# A helical minibinder on a Streptomonospora restriction endonuclease domain

The binder covers a mixed surface of helix, strand and loop on a restriction endonuclease domain-containing protein from Streptomonospora. Hydrophobic patches alternate there with charged side chains and exposed backbone. The binder, 80 residues long, lays two helices across this surface.

Target sequence: MDYIKGIISLVGAEGAEIPAYSRGVRGEPAGGLPEGYRRLVEELGGFVVDGVVAVMPPESVLLYERSHDPRLAGSERRVTVDDGYAMKLGPRRGDEEIDHDRMQKWAEARVENGWSIFWEYSQPETRIVVTDYFEYFVYPMQPDEFLYKLLTRRLDCRPLIDADWPGERFEAAFL

Starting binder: SERNKNDSKAIEKLLEEDKETLKKHKKELEELEEKLKNADPKDKEEVEKLKYQILKTEMKIFRVKQFIPFLIFVIKKRKQ

Structure prediction before any mutation:
Amino acid sequence: MDYIKGIISLVGAEGAEIPAYSRGVRGEPAGGLPEGYRRLVEELGGFVVDGVVAVMPPESVLLYERSHDPRLAGSERRVTVDDGYAMKLGPRRGDEEIDHDRMQKWAEARVENGWSIFWEYSQPETRIVVTDYFEYFVYPMQPDEFLYKLLTRRLDCRPLIDADWPGERFEAAFL
Amino acid sequence: SERNKNDSKAIEKLLEEDKETLKKHKKELEELEEKLKNADPKDKEEVEKLKYQILKTEMKIFRVKQFIPFLIFVIKKRKQ
């Protein structure tokens, strides 16, 4: 499955001219860039879908590291992901902990309460973490797969999916 | 191009929306802090509920404050 071509089609971005500064990589976070994110921004740069989900360009990914909030730094804000969350939304691994020091923000949902969208540095699998820092939803997939499935309602993601959005048509504003 | 002009206008709209959201959250925070000051300290359940709501509102402010400088940076870059 080519999730990036699917996203391009969903937002009507065939042949769009994407500014080079939005696609450029000046540095990498300590865990590197997941392949699904790297390929996504190489094609589309940073962009915002319907004013709801913002995908950050590589340059800004370094600016929005979670570690700048002292209330979330270190293990004191660690959350154990357990079977209680398995009955709600999104796939997760049983009793594994989520460590805020091992996550990198790459997208944000601009809904009223605000939800941050991270990838986790874990190897061998990439995980997407959607959180308002109080609830955590975990998806074992690459960022391009996550975004495609979100936009097509093929993902159980209570924070971001409701009766009104995602719809059938999408508009991107390129950053 | 026309797309670039439309995208610039969309980004400026996002910035204005974030500024309004920030104002809304700051007002909500002030109201919660006043409620906490006026709460009966013996009502521990209500006090803890208010403290939790204050923390949630502070985190909403933190998230939107992170995005505003990014939008300003993008607007500046697009004018070059």

All structures and binding outcomes here are computational predictions, and none has been measured. Each candidate is made from the reference, the best design so far, and compared with it.

## The hydrophobic patches and the target's tail

The first candidate is A10G+Y52N. Binder A10, in helix 1, only grazes target A173, while Y52, in helix 2, rests against target F134. Predicted binding is much weaker, and both mutations are dropped. Neither new residue keeps a stable contact, and binder D7 and R63 lose contacts with target A173 and D132, respectively. Removing an aromatic partner for F134 could explain the loss, as could glycine loosening the helix.

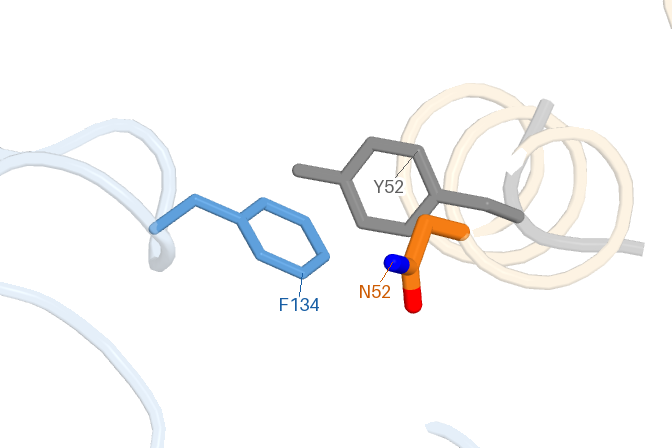
Binder Y52N near target F134, with the old side chain in gray, the new one in orange and target residues in blue. The close-ups each come from a single predicted structure, whose polar contacts are dashed; the description keeps to bonds found in a majority of the models.

L14I+F70V alters a hydrophobic residue in each helix. Binder L14 touches target V48 and R110, and F70 spreads over target P57, S60, Y64 and L175. The pair is predicted to be harmless, but with no gain the reference stands. I14 keeps only V48, and V70 settles against target M56 and S60. Smaller or differently branched hydrophobic side chains seem adequate here.

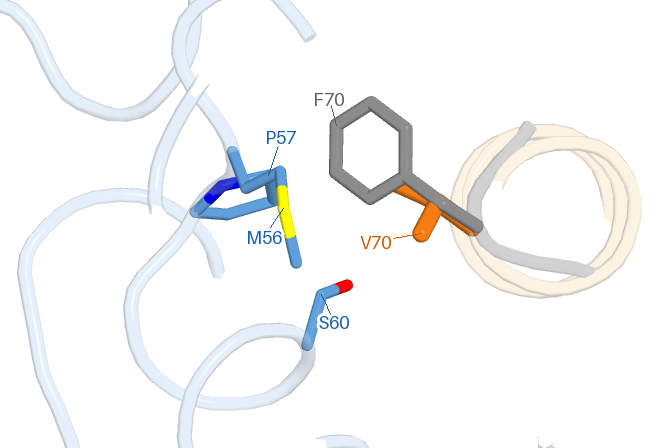
Binder F70V with target M56, P57 and S60, the old binder laid onto the new pose.

In F67L+V74R, both mutations fall in helix 2, where F67 lies against target A54 and R110, and V74 against target L175. The combination is predicted to be very harmful and is discarded. The binder cannot be placed reliably, so no new contacts can be read. A long, charged arginine beside a leucine is a plausible cause, though it is not tested alone.

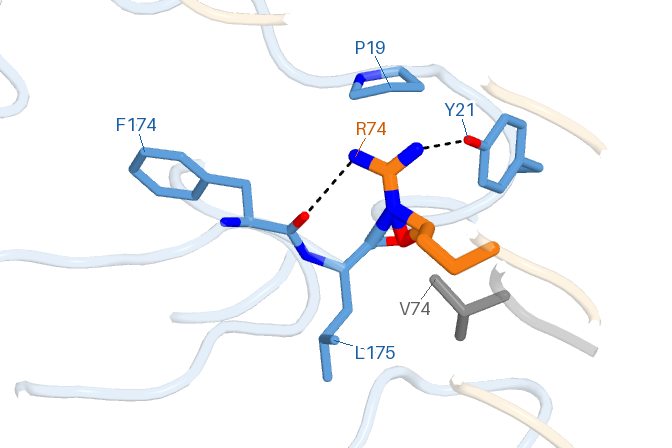
Binder V74R with target P19, Y21, F174 and L175.

Next comes D7L+K77A. Binder D7 touches target A173 and hydrogen-bonds to the F174 backbone, while K77 leans on target Y21. Predicted binding is far weaker, and the reference is unchanged. Again the binder's position is uncertain. Leucine cannot make the aspartate's hydrogen bond and alanine has little reach, so either might loosen this end of the interface.

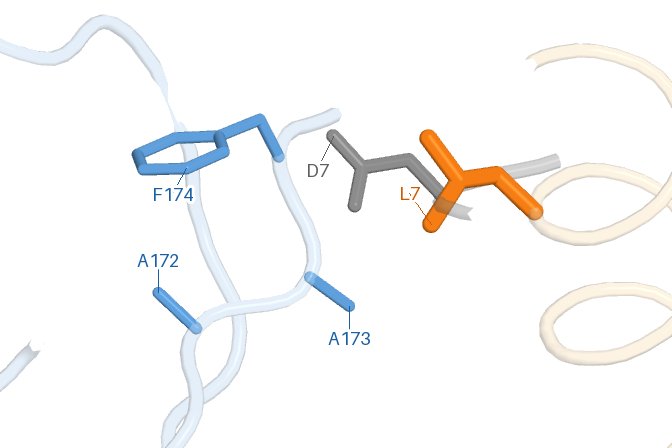
Binder D7L beside target A172, A173 and F174.

K77M+R78F replaces the binder lysine beside target Y21 and the arginine that hydrogen-bonds to the backbone of target F174. This pair is predicted to be strongly harmful and is left behind. M77 still meets Y21, but F78 only brushes F174, and binder D7 loses its own bond to that backbone. The tail's exposed backbone probably needs polar partners, although the lost lysine charge may also matter.

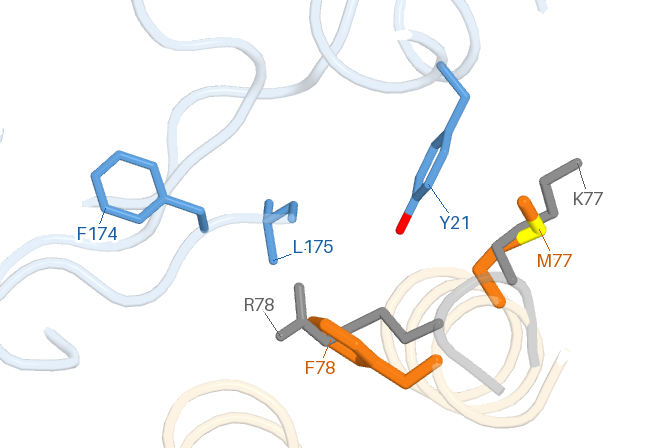
Binder K77M+R78F with target Y21, F174 and L175.

F70L alone exchanges the binder ring that covers target P57, S60, Y64 and L175. Predicted binding is essentially unchanged, so phenylalanine stays. L70 contacts target M56 and P57, which suggests that this patch does not require an aromatic ring. The bond from binder D7 to the target F174 backbone also disappears, so that bond alone appears dispensable.

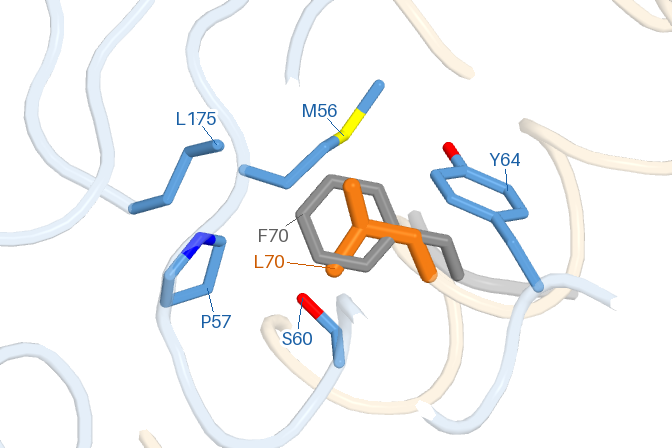
Binder F70L among target M56, P57, S60, Y64 and L175.

Y52F removes the hydroxyl from the binder tyrosine resting on target F134. The mutation is predicted to be harmless, with no benefit to carry forward. F52 keeps the same contact, so the ring probably provides whatever this position contributes.

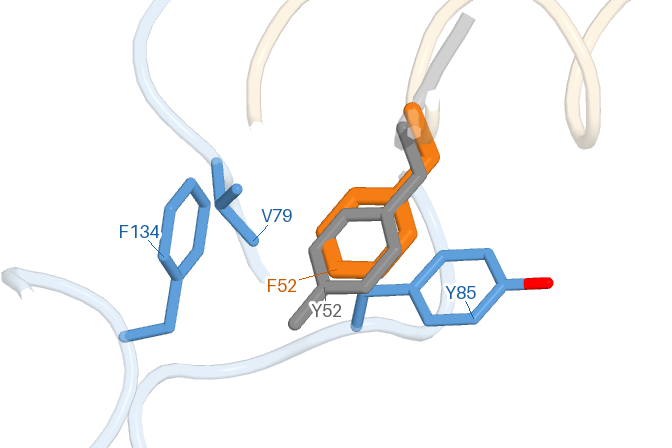
Binder Y52F with target V79, Y85 and F134.

F67V shrinks the binder side chain that meets target A54 and R110. Predicted binding stays about level, and the reference holds. V67 makes only glancing contact with target Y64, E108 and R110, implying that the original ring adds little. This also makes V74R the likelier source of trouble in F67L+V74R.

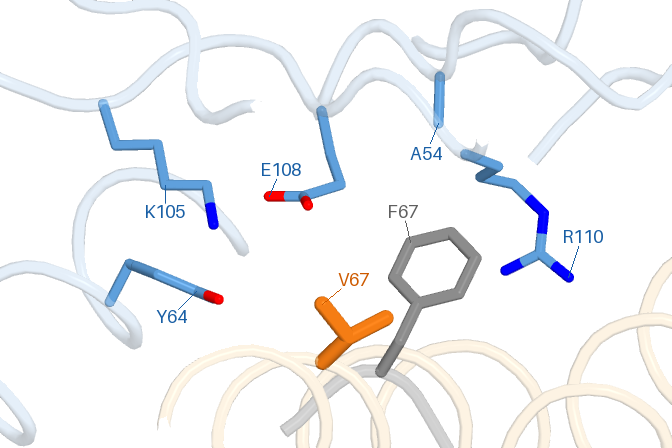
Binder F67V near target A54, Y64, K105, E108 and R110.

I11L+V74M changes two binder residues that both touch target L175. Predicted binding is weaker, and neither mutation is kept. Both new side chains still reach L175, and M74 also extends to target Y21 and P57. The contacts do not explain the loss, though the compact, β-branched originals may fit this spot better.

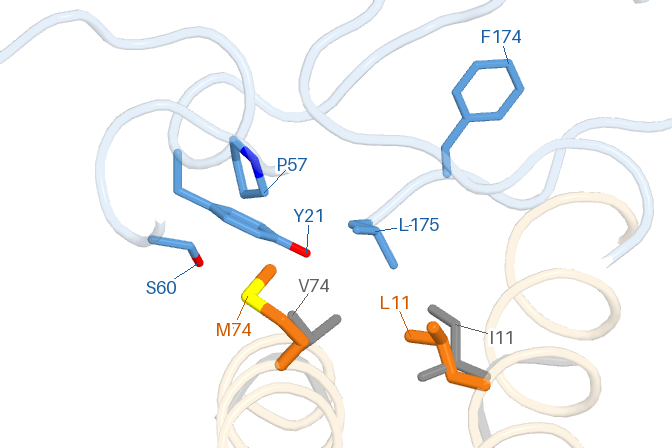
Binder I11L+V74M with target Y21, P57, S60, F174 and L175.

## Around target R110 and the adjoining loops

L14F+F67M approaches target R110 from both helices. Binder L14 touches it along with target V48, and F67 touches it along with target A54. Predicted binding is stronger, and this candidate becomes the reference. F14 retains V48 and R110, adds target G51 and A173, and hydrogen-bonds to R110 through a backbone interaction. M67 lies along target E108 and R110. The larger ring may fill the space beside V48 more completely, while flexible methionine may suit the long charged side chains, but their contributions cannot be separated.

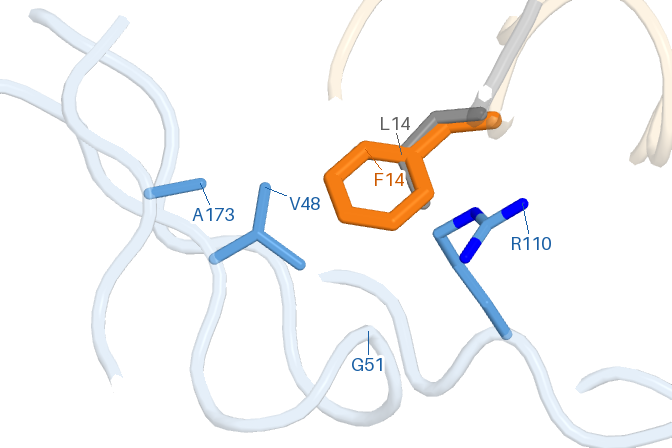
Binder L14F with target V48, G51, R110 and A173.

K24R swaps one basic residue for another in helix 1, where K24 forms a salt bridge with target E112. The mutation is predicted to be helpful and joins the reference. R24 preserves the bridge, and neighboring binder H25 now touches E112 too. Arginine's broad guanidinium group may grip the carboxylate better and draw this part of the helix toward the loop.

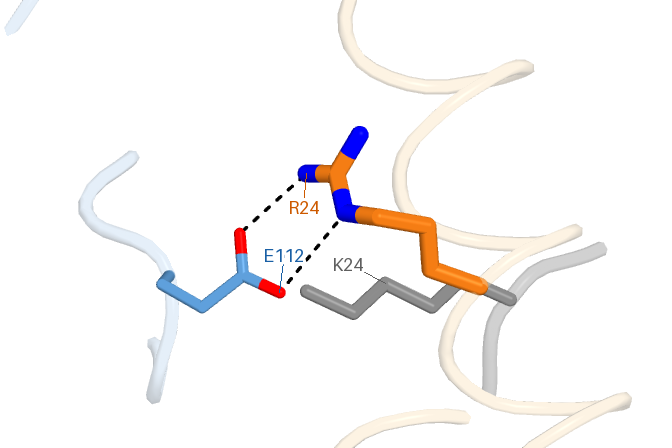
Binder K24R beside target E112.

In A10W+M67Q, binder A10 starts in faint contact with target A173, and M67 runs alongside target E108 and R110. Predicted binding is much weaker, so both are set aside. W10 reaches target E171 and A173, whereas Q67 keeps E108 but loses R110. Since valine is tolerated at position 67 with little contact, that loss alone is an unlikely explanation. Tryptophan's bulk or glutamine's polarity may be responsible.

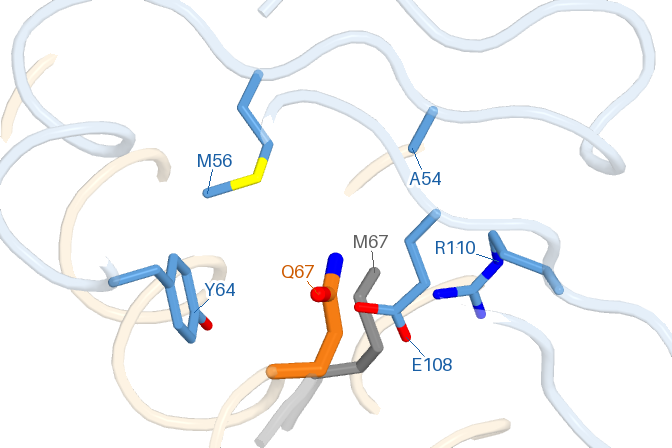
Binder M67Q with target A54, M56, Y64, E108 and R110.

E58M+M59G alters adjacent residues in helix 2. Binder E58 has no persistent contact in this reference, while M59 sits against target Y133 and F134. The pair is predicted to be very harmful and is not retained. Neither replacement engages the target. Binder K56 and R63 gain salt bridges with target D132 and E108, respectively, but H25 loses its hold on target E112. Glycine plausibly leaves a gap beside the aromatic rings and destabilizes the helix.

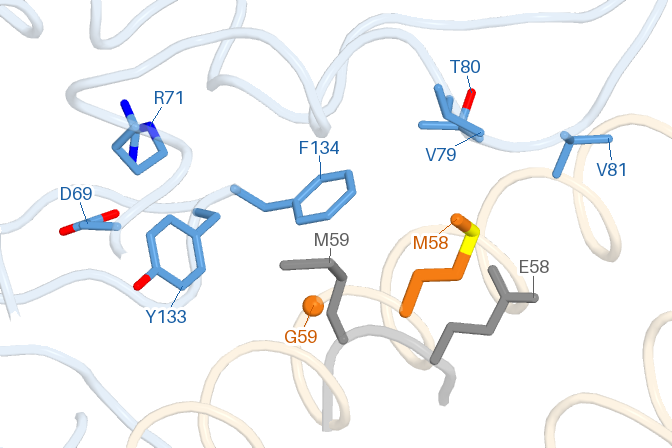
Binder E58M+M59G near target D69, R71, Y133 and F134.

T21K+P69D changes a binder threonine that just skims target E112 and a helix 2 proline with no lasting target contact. Predicted binding is stronger, and the reference takes both mutations. Binder K21 hydrogen-bonds to the backbone of target R110 and V111 and lies against E112, while K60 gains a hydrogen bond to target N113. Binder D69 makes no stable contact. Lysine's reach to the loop's carbonyls is one likely benefit, and removing a proline may also make helix 2 more regular.

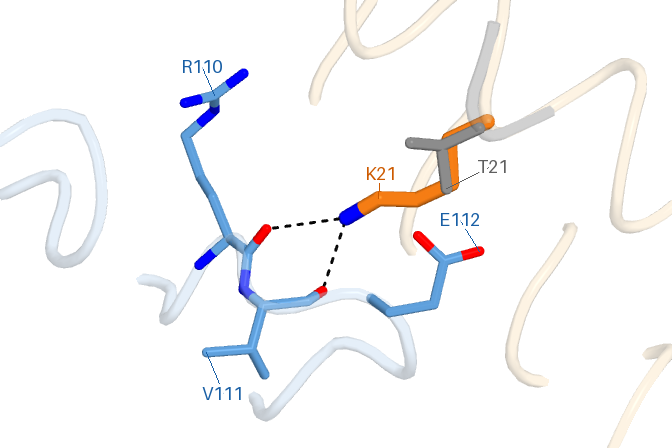
Binder T21K with target R110, V111 and E112.

## Along the binder's second helix

E58V replaces a binder glutamate that, in the current reference, forms a salt bridge with target R71. Predicted binding hardly moves, and the glutamate stays. V58 has no consistent partner, so the bridge, which comes and goes between models, seems to contribute little. That points toward M59G in the earlier E58M+M59G result, without isolating it.

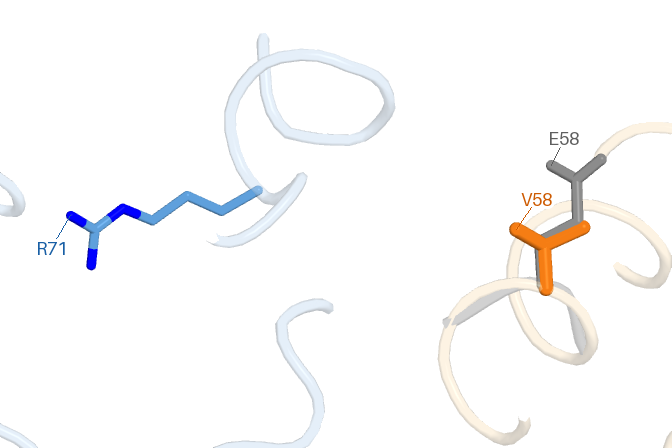
Binder E58V near target R71.

F62L+R63E changes the middle of the helix. Binder F62 contacts target H68 and P70, while R63 rests on target G114 and D132 and hydrogen-bonds to their backbone and that of N113. Predicted binding is far weaker, and the candidate is dropped. L62 loses touch with the target. E63 finds a salt bridge with target K105 and hydrogen bonds to S116 and Y133, but binder K21 loses its loop contacts. Glutamate cannot donate hydrogen bonds to carbonyls as arginine does, and its new partners may shift the binder. The missing ring at position 62 could add to the cost.

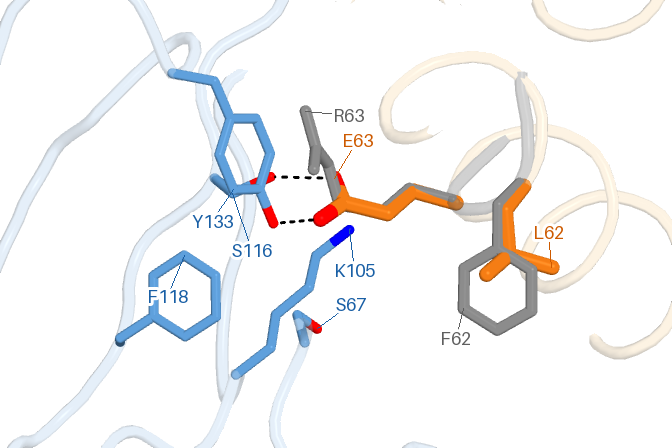
Binder F62L+R63E with target S67, K105, S116, F118 and Y133, the old binder laid onto the new pose.

L55N+F70V replaces binder L55, which touches target F134, and F70, which covers target M56, P57, S60 and L175. Together they are predicted to be harmless but offer no gain, leaving the reference in place. N55 stays against F134 and adds a hydrogen bond to target R71, while V70 meets target M56, S60 and Y64. Both positions seem able to trade one set of contacts for another.

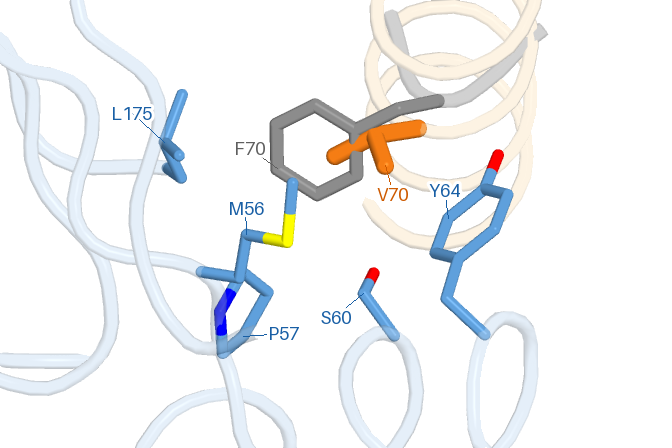
Binder F70V with target M56, P57, S60, Y64 and L175.

## The interface as a whole

The best design carries L14F+T21K+K24R+F67M+P69D. Its predicted binding is much stronger than that of the starting binder, and its interface is modelled with confidence.

Final binder: SERNKNDSKAIEKFLEEDKEKLKRHKKELEELEEKLKNADPKDKEEVEKLKYQILKTEMKIFRVKQMIDFLIFVIKKRKQ

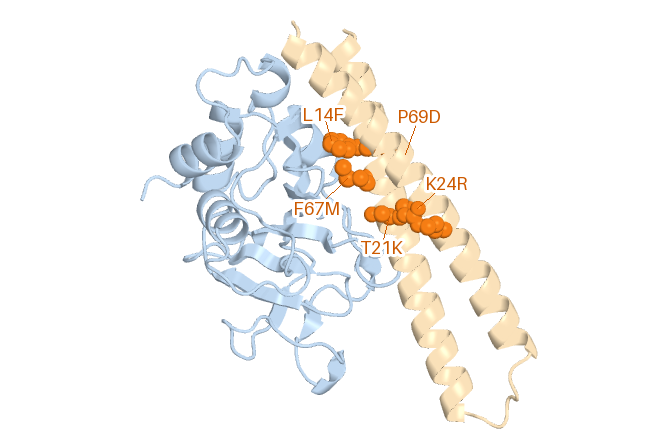
The final complex, with the target in pale blue, the binder in pale orange and side chains that differ from the start as orange spheres.

The predictions favor long, basic side chains at binder positions 21 and 24, facing the target's R110–E112 loop, and phenylalanine at 14 beside target V48, paired with methionine at 67. Binder E17 and D18 form salt bridges with target R110 but remain untested. On helix 2, the predictions favor keeping an aromatic ring at 52 and methionine at 59 against target F134, F62 beside target H68 and P70, and R63 against the loop backbone. At the target's tail, they favor compact I11 and V74 around L175, with polar D7, K77 and R78 nearby. Most of these preferences rest on paired mutations and apply most securely to the pairs.

Binder positions 55 and 58 appear permissive, and position 70 accepts smaller hydrophobic residues. The predictions weigh against glycine in the contacting helices, tryptophan at 10 with glutamine at 67, arginine at 74, charge reversal at 63, and replacing the tail's polar partners with hydrophobic ones.